The target was an HhH-GPD domain-containing protein from Actinomycetes.

Target sequence: MTTDSRLPIEPITDPRTAFAFLLGVLFNQRMRADQAWPAPHRLAERIRGIAPAHVLALGPDAFAGRFGAAPAIHPFRRTMASRAYAAAELVAARYDGDARRIWAGASAEEFVRRLHEFEGVGERKALVALFVITRQLGIRLAGTAAGYSIRGCGKLAELFHPHHEPLLT

Starting nanobody, numbered sequentially along the chain: QVQLVESGGGLVQPGGSLRLSCAASGFTISDYAMYWVRQAPGKGPEWLSHMSSFGDKKKYTDSVKGRFTISRDNAKNTLYLQMNSLKPDDTAVYYCVALSVTANVRKYWGQGTQVTVSS

This is the structural model for those sequences.
Amino acid sequence: MTTDSRLPIEPITDPRTAFAFLLGVLFNQRMRADQAWPAPHRLAERIRGIAPAHVLALGPDAFAGRFGAAPAIHPFRRTMASRAYAAAELVAARYDGDARRIWAGASAEEFVRRLHEFEGVGERKALVALFVITRQLGIRLAGTAAGYSIRGCGKLAELFHPHHEPLLT
Amino acid sequence: QVQLVESGGGLVQPGGSLRLSCAASGFTISDYAMYWVRQAPGKGPEWLSHMSSFGDKKKYTDSVKGRFTISRDNAKNTLYLQMNSLKPDDTAVYYCVALSVTANVRKYWGQGTQVTVSS
């Protein structure tokens, strides 16, 4: 198995690693990518797990306190704690606790649309998720990806620029 | 005994407005993540909007963004969905959903209220 890996992201194999990927997407703001993608792992060590059920079991106040404690997981301590907690709630409520259900059987368009439902995920973060999941993690999506360009991903486009792989296939 | 009761549905012309209410009993809505979900005939459920138990942040799916507003009144223990600029495609049964995370993660659904948008 060969991968074109340039980001420090765990393979997605279970609800924990799937949620870690989603948190990496959320945290990809005001951080270098090589710091944002490992941050979910640092959080998991701090709170002894990051599957959505683990996050929710702490409750919002305890989670916010541990998330925001030094050394910071993310520069936007309170805002990102809020977004991470709300993401755990939505994954639990809509995706039965498993973030893999966000992309399972989904087209690229469906995947992007579902990601917009998460607080703090706009078009740029959704495109980052789309290209990382398909190009680095090797996950196949259904249907057409017409209209998506890596050039819209800013700094991520710089990381993948030498690899002119089409999104389709 | 947790109970969610939706009300405020009905028949409305395109372009009209409705305000849905979801009265909660058996728990305090500010402690729970709260969601609005609709199901149109022959379609799967569509998750429209939510409020996290972490603060007052609100989120909307693209199809209703700018037209629908979620809110809650903690004194009345009631969740609301203000629906403006209604379209025939908004015709559905609308459900209120609460996410409980106490001992086990569990969802509570109301019985739903019918919204019909037709001339």
């Amino acid at each position: 198995m060969t991968t074109d890996s340039r980001l420090p992201i765990e393979p997605i194999t279970d609800p924990r690693t799937a949620f870690a990927f989603l948190l990496g997407v959320l945290f990809n703001q005001r951080m270098r990518a090589d710091q944002a993608w490992p941050a979910p792992h640092r959080l998991a060590e701090r709170i002894r797990g990051i599957a959505p059920a683990h996050v929710l079991a702490l409750g919002p106040d305890a989670f916010a306190g541990r998330f925001g404690a030094a050394p910071a997981i993310h520069p936007f301590r309170r805002t990102m704690a809020s977004r991470a907690y709300a993401a755990a709630e939505l994954v639990a409520a809509r995706y039965d606790g498993d973030a893999r259900r966000i992309w399972a059987g989904a087209s690229a368009e469906e995947f992007v649309r579902r990601l917009h439902e998460f607080e703090g995920v706009g078009e740029r973060k959704a495109l980052v998720a789309l290209f990382v999941i398909t190009r680095q993690l090797g996950i196949r999506l259904a249907g057409t990806a017409a209209g998506y360009s890596i050039r819209g991903c800013g700094k991520l486009a710089e990381l993948f620029h030498p690899h002119h792989e089409p999104l389709l296939t | 005994q947790v109970q969610l009761v939706e009300s405020g549905g009905g028949l409305v012309q395109p372009g009209g407005s409705l305000r849905l209410s979801c009265a909660a009993s058996g728990f305090t809505i500010s402690d729970y993540a709260m969601y609005w979900v609709r199901q149109a005939p022959g379609k799967g459920p569509e998750w429209l909007s939510h409020m996290s138990s972490f603060g007052d942040k609100k989120k909307y799916t693209d199809s209703v963004k700018g037209r629908f507003t979620i809110s809650r009144d903690n004194a009345k223990n009631t969740l609301y969905l203000q629906m403006n600029s209604l379209k025939p495609d908004d015709t559905a049964v609308y459900y209120c959903v609460a996410l409980s995370v106490t001992a086990n993660v569990r969802k509570y659904w109301g019985q739903g209220t019918q919204v019909t948008v037709s001339s």

All structures and binding outcomes described here came from computation, and none from experiment.

## Mutant 1: K107L

With K107L, in the binder's CDR3, the modelled interaction got much weaker. The lysine had formed a salt bridge with target D96, and had both rested against target A93 and hydrogen-bonded to its backbone. Leucine has neither a charge nor a side-chain hydrogen-bond donor, which probably explained the loss, although the mutant could not be placed reliably on the target. The starting design remained the template, the best design so far and the basis for the next change.

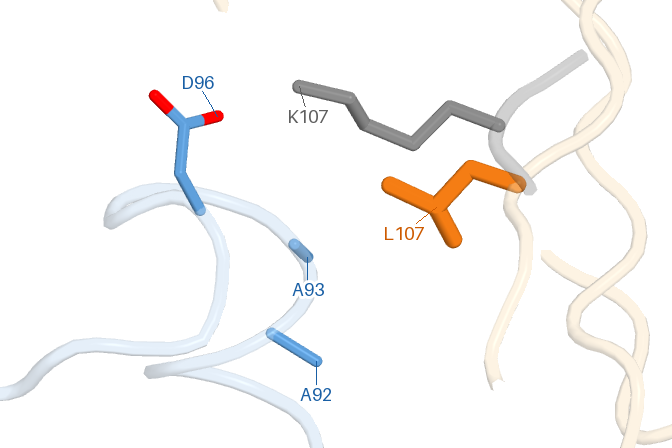
K107L beside target A92, A93 and D96, with the old side chain in gray, the new one in orange and target residues in blue. Dashes in these pictures mark polar contacts in a single prediction; the text counts only contacts that most of the models share.

## Mutant 2: L99N

The CDR3 change L99N was predicted to bind far worse and was discarded. Binder L99 had lain against E89, A92 and A93 on a target helix, and no dependable binding arrangement emerged with asparagine. The alanines offer only methyl groups as side chains, so a polar amide there would probably give up water with little in return.

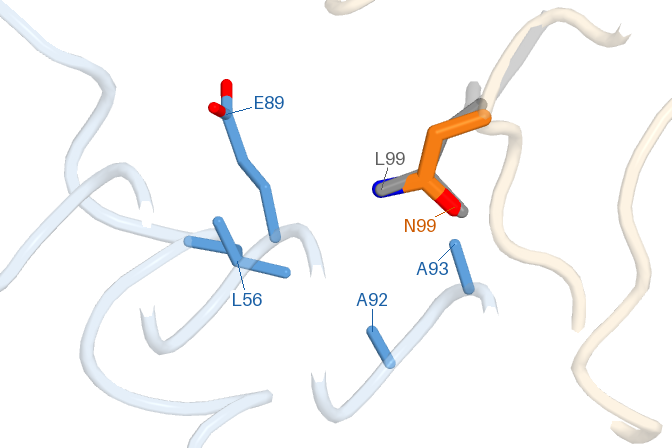
L99N laid onto the template's pose, with target L56, E89, A92 and A93.

## Mutant 3: L99V and V101T

Combining L99V and V101T in CDR3 weakened the modelled interaction, and the template was retained. The shorter V99 still reached target A93 but no longer E89 or A92. Binder V101 had made a hydrophobic contact with target L56, whereas T101 only grazed L56, A57, Y85 and E89. A new hydrogen bond from binder Y35 to the target's L90 backbone evidently did not compensate. Looser packing at either position could have been responsible.

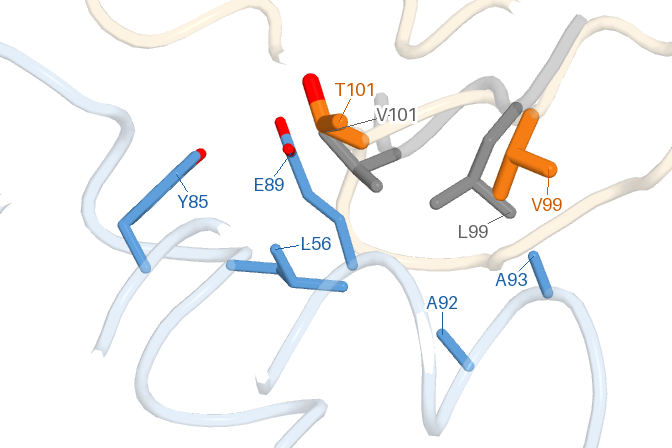
L99V and V101T near target L56, Y85, E89, A92 and A93.

## Mutant 4: G55D

G55D, in CDR2, made the modelled interaction stronger. The glycine had no lasting contact with the target, while the aspartate formed a hydrogen bond with target S82. A short carboxylate side chain is a good acceptor for a serine hydroxyl, and this added bond was the likely source of the gain. The mutant became the template.

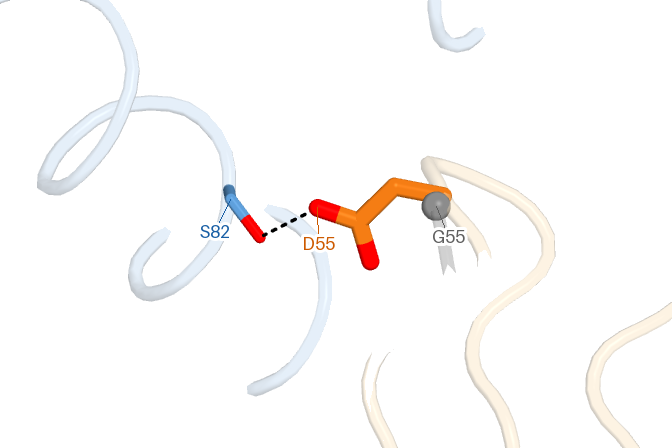
G55D next to target S82.

## Mutant 5: Y32K and A103N

The mutant carrying Y32K in CDR1 and A103N in CDR3 was predicted to bind better. Neither position touched the target consistently before or after, so the contacts offered no explanation, and the gain could not be assigned to one change. Both joined G55D in the template.

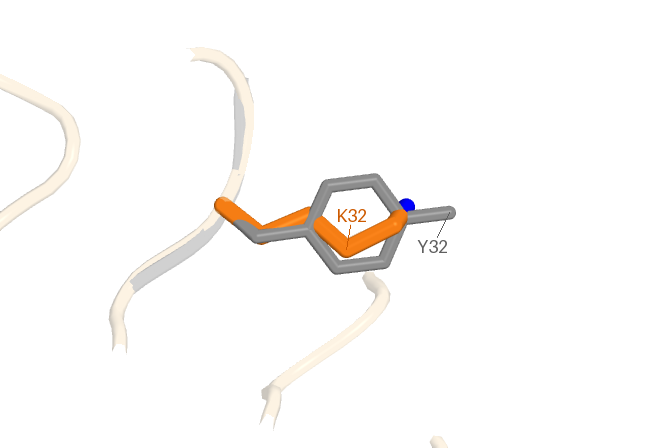
Y32K, with no target residue close enough to be drawn.

## Mutant 6: S52T

For S52T, in CDR2, the modelled interaction got weaker. Binder S52 had hydrogen-bonded to target E89, but the threonine made no stable contact. The binder also shifted on the target, and its F54 lost touch with target R78. Threonine retains a hydroxyl, but its added methyl group may have hindered the geometry needed to reach the glutamate in this template. Serine was kept.

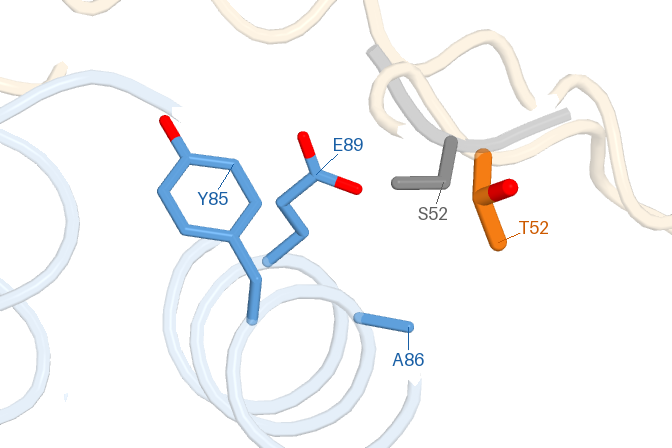
S52T with target Y85, A86 and E89.

## Mutant 7: F54W

Predicted binding was much worse after the CDR2 change F54W, which was not adopted. Tryptophan lay against the same target residues as phenylalanine: P60, A64, R78, A81, S82 and Y85. The losses appeared elsewhere. Binder D55 gave up its hydrogen bond to target S82, and binder K59 lost both its bond to the target's H116 backbone and its contact with E117. The larger ring system may have fitted only by displacing the rest of the loop.

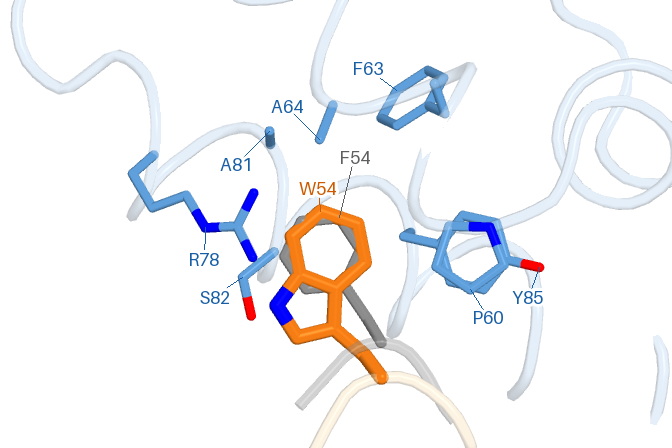
F54W among target P60, F63, A64, R78, A81, S82 and Y85.

## Mutant 8: S100D

S100D, in CDR3, strengthened the modelled interaction and was carried into the template. Neither serine nor aspartate made a persistent contact with the target, so the contacts did not account for the result. An indirect effect on the loop, which holds binder L99 and V101 on either side, was possible but was not demonstrated.

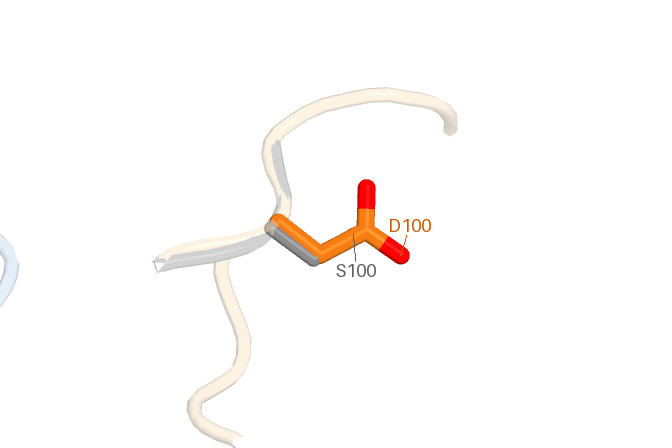
S100D, with no target residue near enough to be shown.

## Mutant 9: S52T and D56G

Together, the CDR2 changes S52T and D56G left the modelled interaction about as strong as before, and the template stood. T52 again lacked the serine's hydrogen bond to target E89, but this time it rested against target A86. Binder position 56 had no regular contact as either residue. A flexible glycine might have helped the loop accommodate threonine, though the template had also acquired S100D since mutant 6, so the cause of the different outcomes was uncertain.

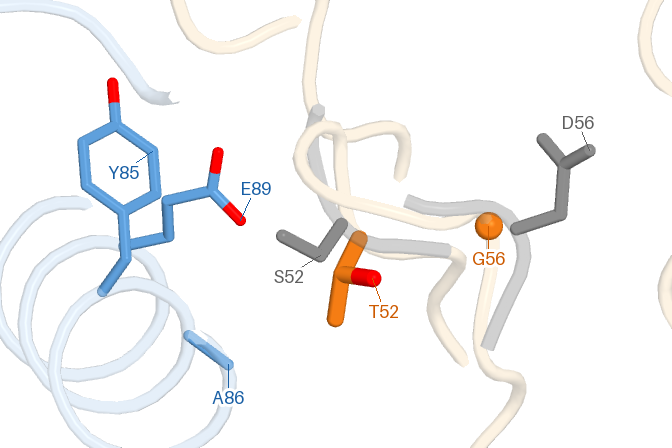
S52T and D56G, with target Y85, A86 and E89.

## Mutant 10: F54L and K57M

With F54L and K57M in CDR2, the binder was predicted to bind far worse, and both changes were dropped. Leucine kept the contacts with target P60, S82 and Y85 but lost those with A64, R78 and A81. Binder K57 had only brushed target S82, while methionine settled against target E119. A branched side chain may have been a poor substitute for the flat ring, but removal of the lysine's charge could also have contributed.

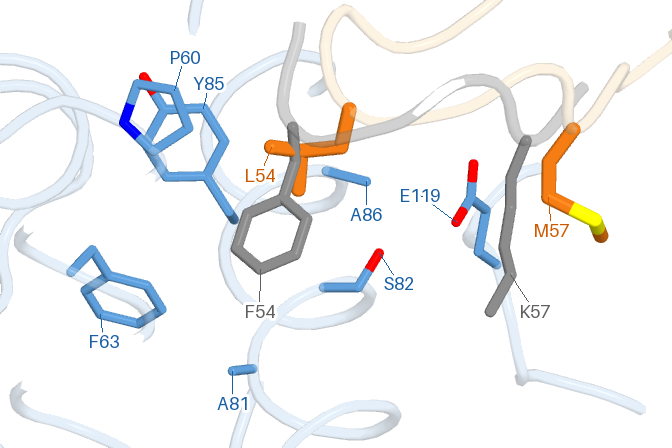
F54L and K57M with target P60, F63, A81, S82, Y85, A86 and E119.

## Mutant 11: S53A and L99R

The modelled interaction became much weaker when S53A in CDR2 was paired with L99R in CDR3. No trustworthy placement was obtained, and the template was unchanged. Binder S53 had hydrogen-bonded to target E89 through both its backbone and its hydroxyl, and alanine removed the hydroxyl. Arginine put a long, charged side chain where leucine had covered target A92 and A93. Either change might have been sufficient.

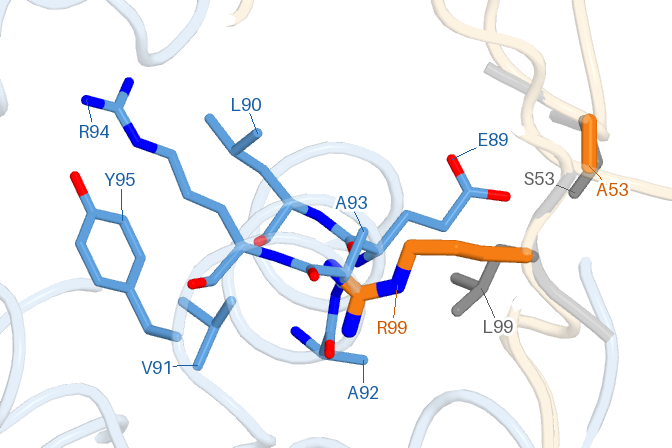
L99R and S53A laid onto the template's pose, with target residues E89 to Y95.

## Mutant 12: S53Y and D55T

S53Y with D55T, both in CDR2, gave far worse predicted binding and was set aside. Y53 lay against target P60 and made neither of the serine's bonds to E89, probably because its hydroxyl sat too far from the backbone and its ring needed more room. T55 exchanged the hydrogen bond to target S82 for one to E119, while touching both residues. Binder F54 also lost target R78. The new contacts apparently did not replace the old ones, though the two changes could not be weighed separately.

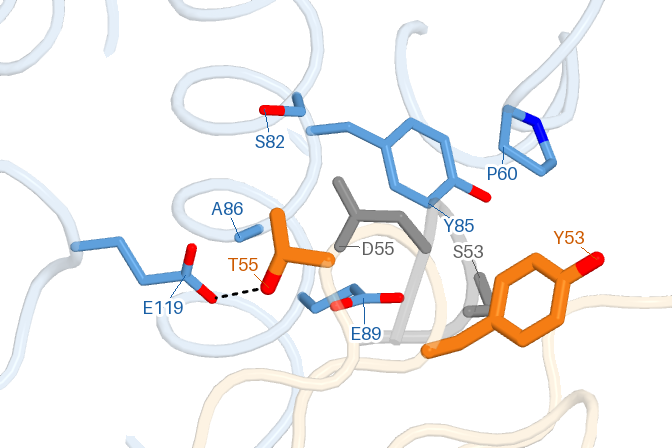
D55T and S53Y near target P60, S82, Y85, A86, E89 and E119.

## Mutant 13: S53N

S53N alone made the modelled interaction much weaker, so serine stayed in the template. Asparagine preserved the backbone hydrogen bond to target E89 but not the side-chain bond, and binder K59 lost its hold on target H116 and E117. New contacts did appear: binder H50 touched target A86 and bonded to E89, and the backbone of binder P45 bonded to target R94. The loss despite these additions suggested that position 53 needed the short reach of serine's hydroxyl, and that polarity alone was insufficient.

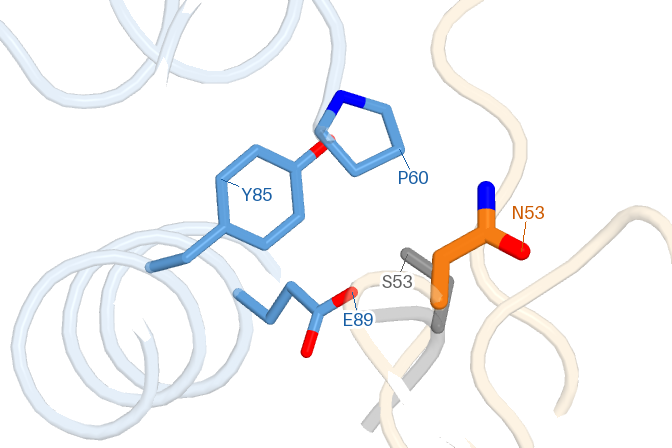
S53N beside target P60, Y85 and E89.

## Mutant 14: D56G and N104G

The mutant with D56G in CDR2 and N104G in CDR3 was predicted to bind about as well as the template, which it did not replace. Neither position engaged the target steadily before or after. Binder H50 gained contact with target A86 and E89, including a hydrogen bond to the latter, without any evident benefit.

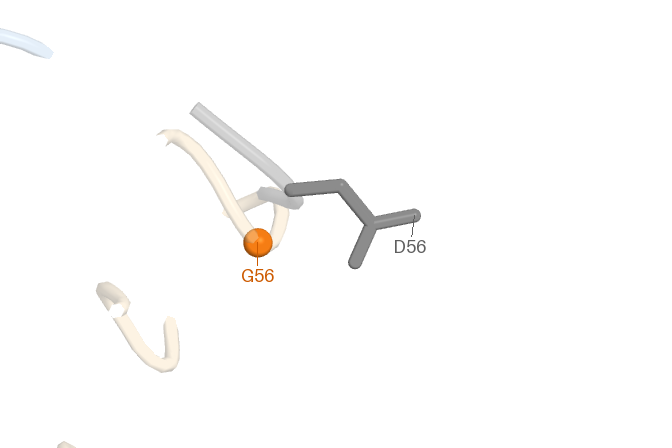
D56G, with no target residue within drawing range.

## Mutant 15: Y35R and S53R

Introducing Y35R in CDR1 and S53R in CDR2 greatly weakened the modelled interaction, and neither was kept. The mutant had no reliable position on the target. Binder Y35 had bonded to the backbone of target E89 and leaned on A93, while binder S53 had also bonded to E89. Arginines might seem natural partners for a glutamate, but they were probably too long to reproduce these close contacts. Their separate effects were unknown.

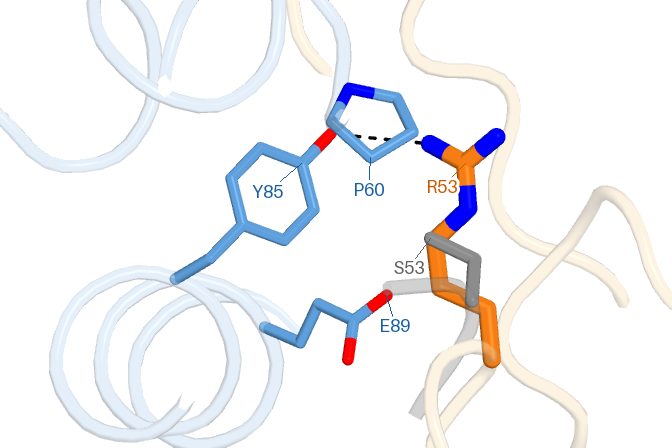
S53R with target P60, Y85 and E89.

## Mutant 16: Y35H

Y35H, in CDR1, was predicted to bind worse, leaving the template in place. Histidine still touched target A93 and added L90, but the hydrogen bond to the E89 backbone disappeared, presumably because the shorter side chain could not reach as far as the tyrosine hydroxyl. Binder H50 again met target A86 and bonded to E89, which did not make up the difference.

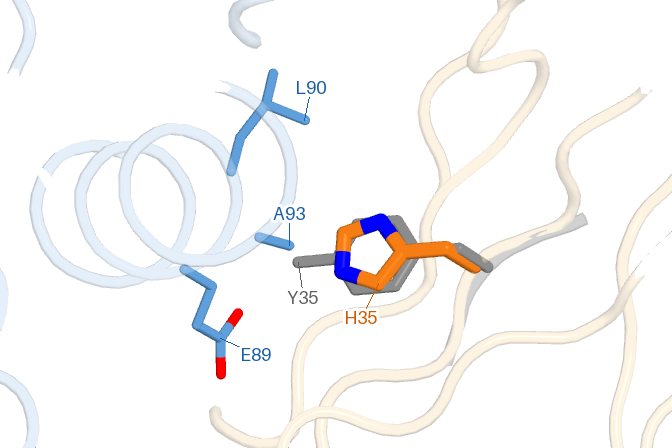
Y35H next to target E89, L90 and A93.

## Mutant 17: L99Y

After L99Y, in CDR3, the modelled interaction was far weaker, and leucine was retained. The leucine's contacts with target E89, A92 and A93 gave way to a complex that could not be modelled with confidence. Tyrosine was probably too bulky and rigid for this spot. Taken with the asparagine, valine and arginine mutants, this suggested a need for both leucine's shape and its nonpolar character.

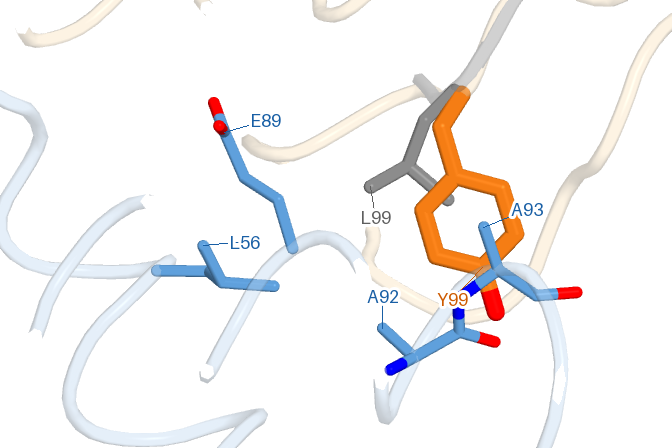
L99Y laid onto the template's pose, with target L56, E89, A92 and A93.

## Mutant 18: F54H

F54H, in CDR2, left predicted binding essentially unchanged and was not carried forward. Histidine kept target P60, S82 and Y85, gained A86, and lost A64, R78 and A81. It also hydrogen-bonded to the backbone and side chain of target S82, while binder D55 came close to the like-charged target E119. The new bonds may have offset the reduced packing. Leucine in mutant 10 had lost the same contacts but could offer no such bonds.

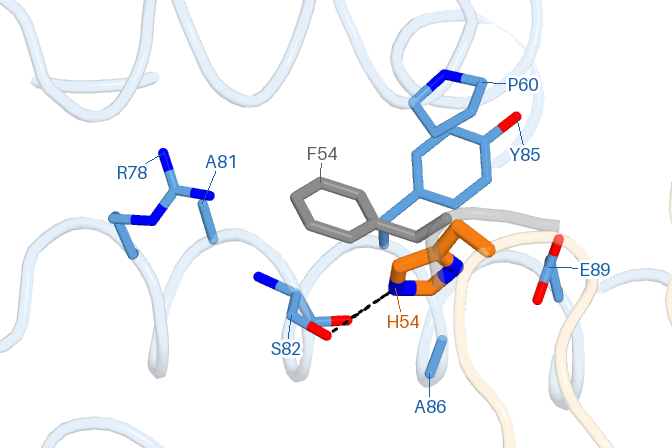
F54H among target P60, R78, A81, S82, Y85, A86 and E89.

## The final design

The best design overall was mutant 8, which carried Y32K, G55D, S100D and A103N. It was predicted to bind far better than the starting nanobody, and its interface was modelled with confidence.

Final sequence: QVQLVESGGGLVQPGGSLRLSCAASGFTISDKAMYWVRQAPGKGPEWLSHMSSFDDKKKYTDSVKGRFTISRDNAKNTLYLQMNSLKPDDTAVYYCVALDVTNNVRKYWGQGTQVTVSS

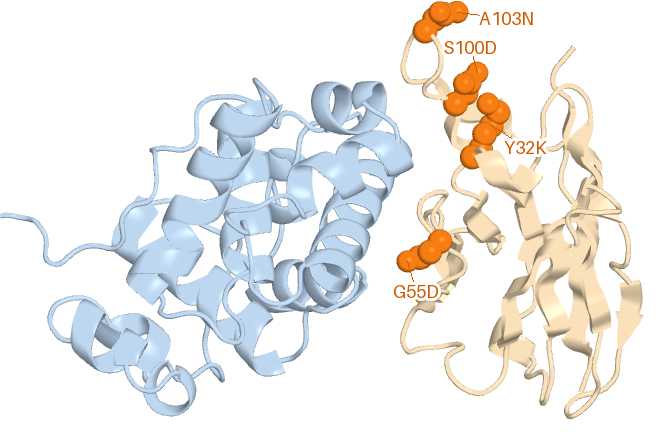
The whole final complex, with the target in pale blue, the binder in pale orange and side chains differing from the start as orange spheres.

The predictions favored a binder that gripped the helical stretch from target E89 to A93 with closely fitting side chains. Target E89 was best served by small hydroxyls at binder S53 and, less strictly, S52, with the longer Y35 reaching its backbone. Binder L99 supplied a medium-sized aliphatic side chain against target A92 and A93, and K107 a positive charge for target D96. Near target P60, S82 and Y85, binder position 54 did best with a single aromatic ring, phenylalanine or histidine, and the neighbouring D55 added an acceptor for target S82.

Around this core, binder V101 met target L56, W47 lay on target A93 and R94, and K59 and T61 engaged target H116 and E117. K32, D100 and N103 accompanied predicted gains without steady contacts of their own. The predictions argued against replacing S53, shortening Y35, enlarging F54 to tryptophan, making position 99 polar or bulky, or putting a hydrophobic residue in place of K107.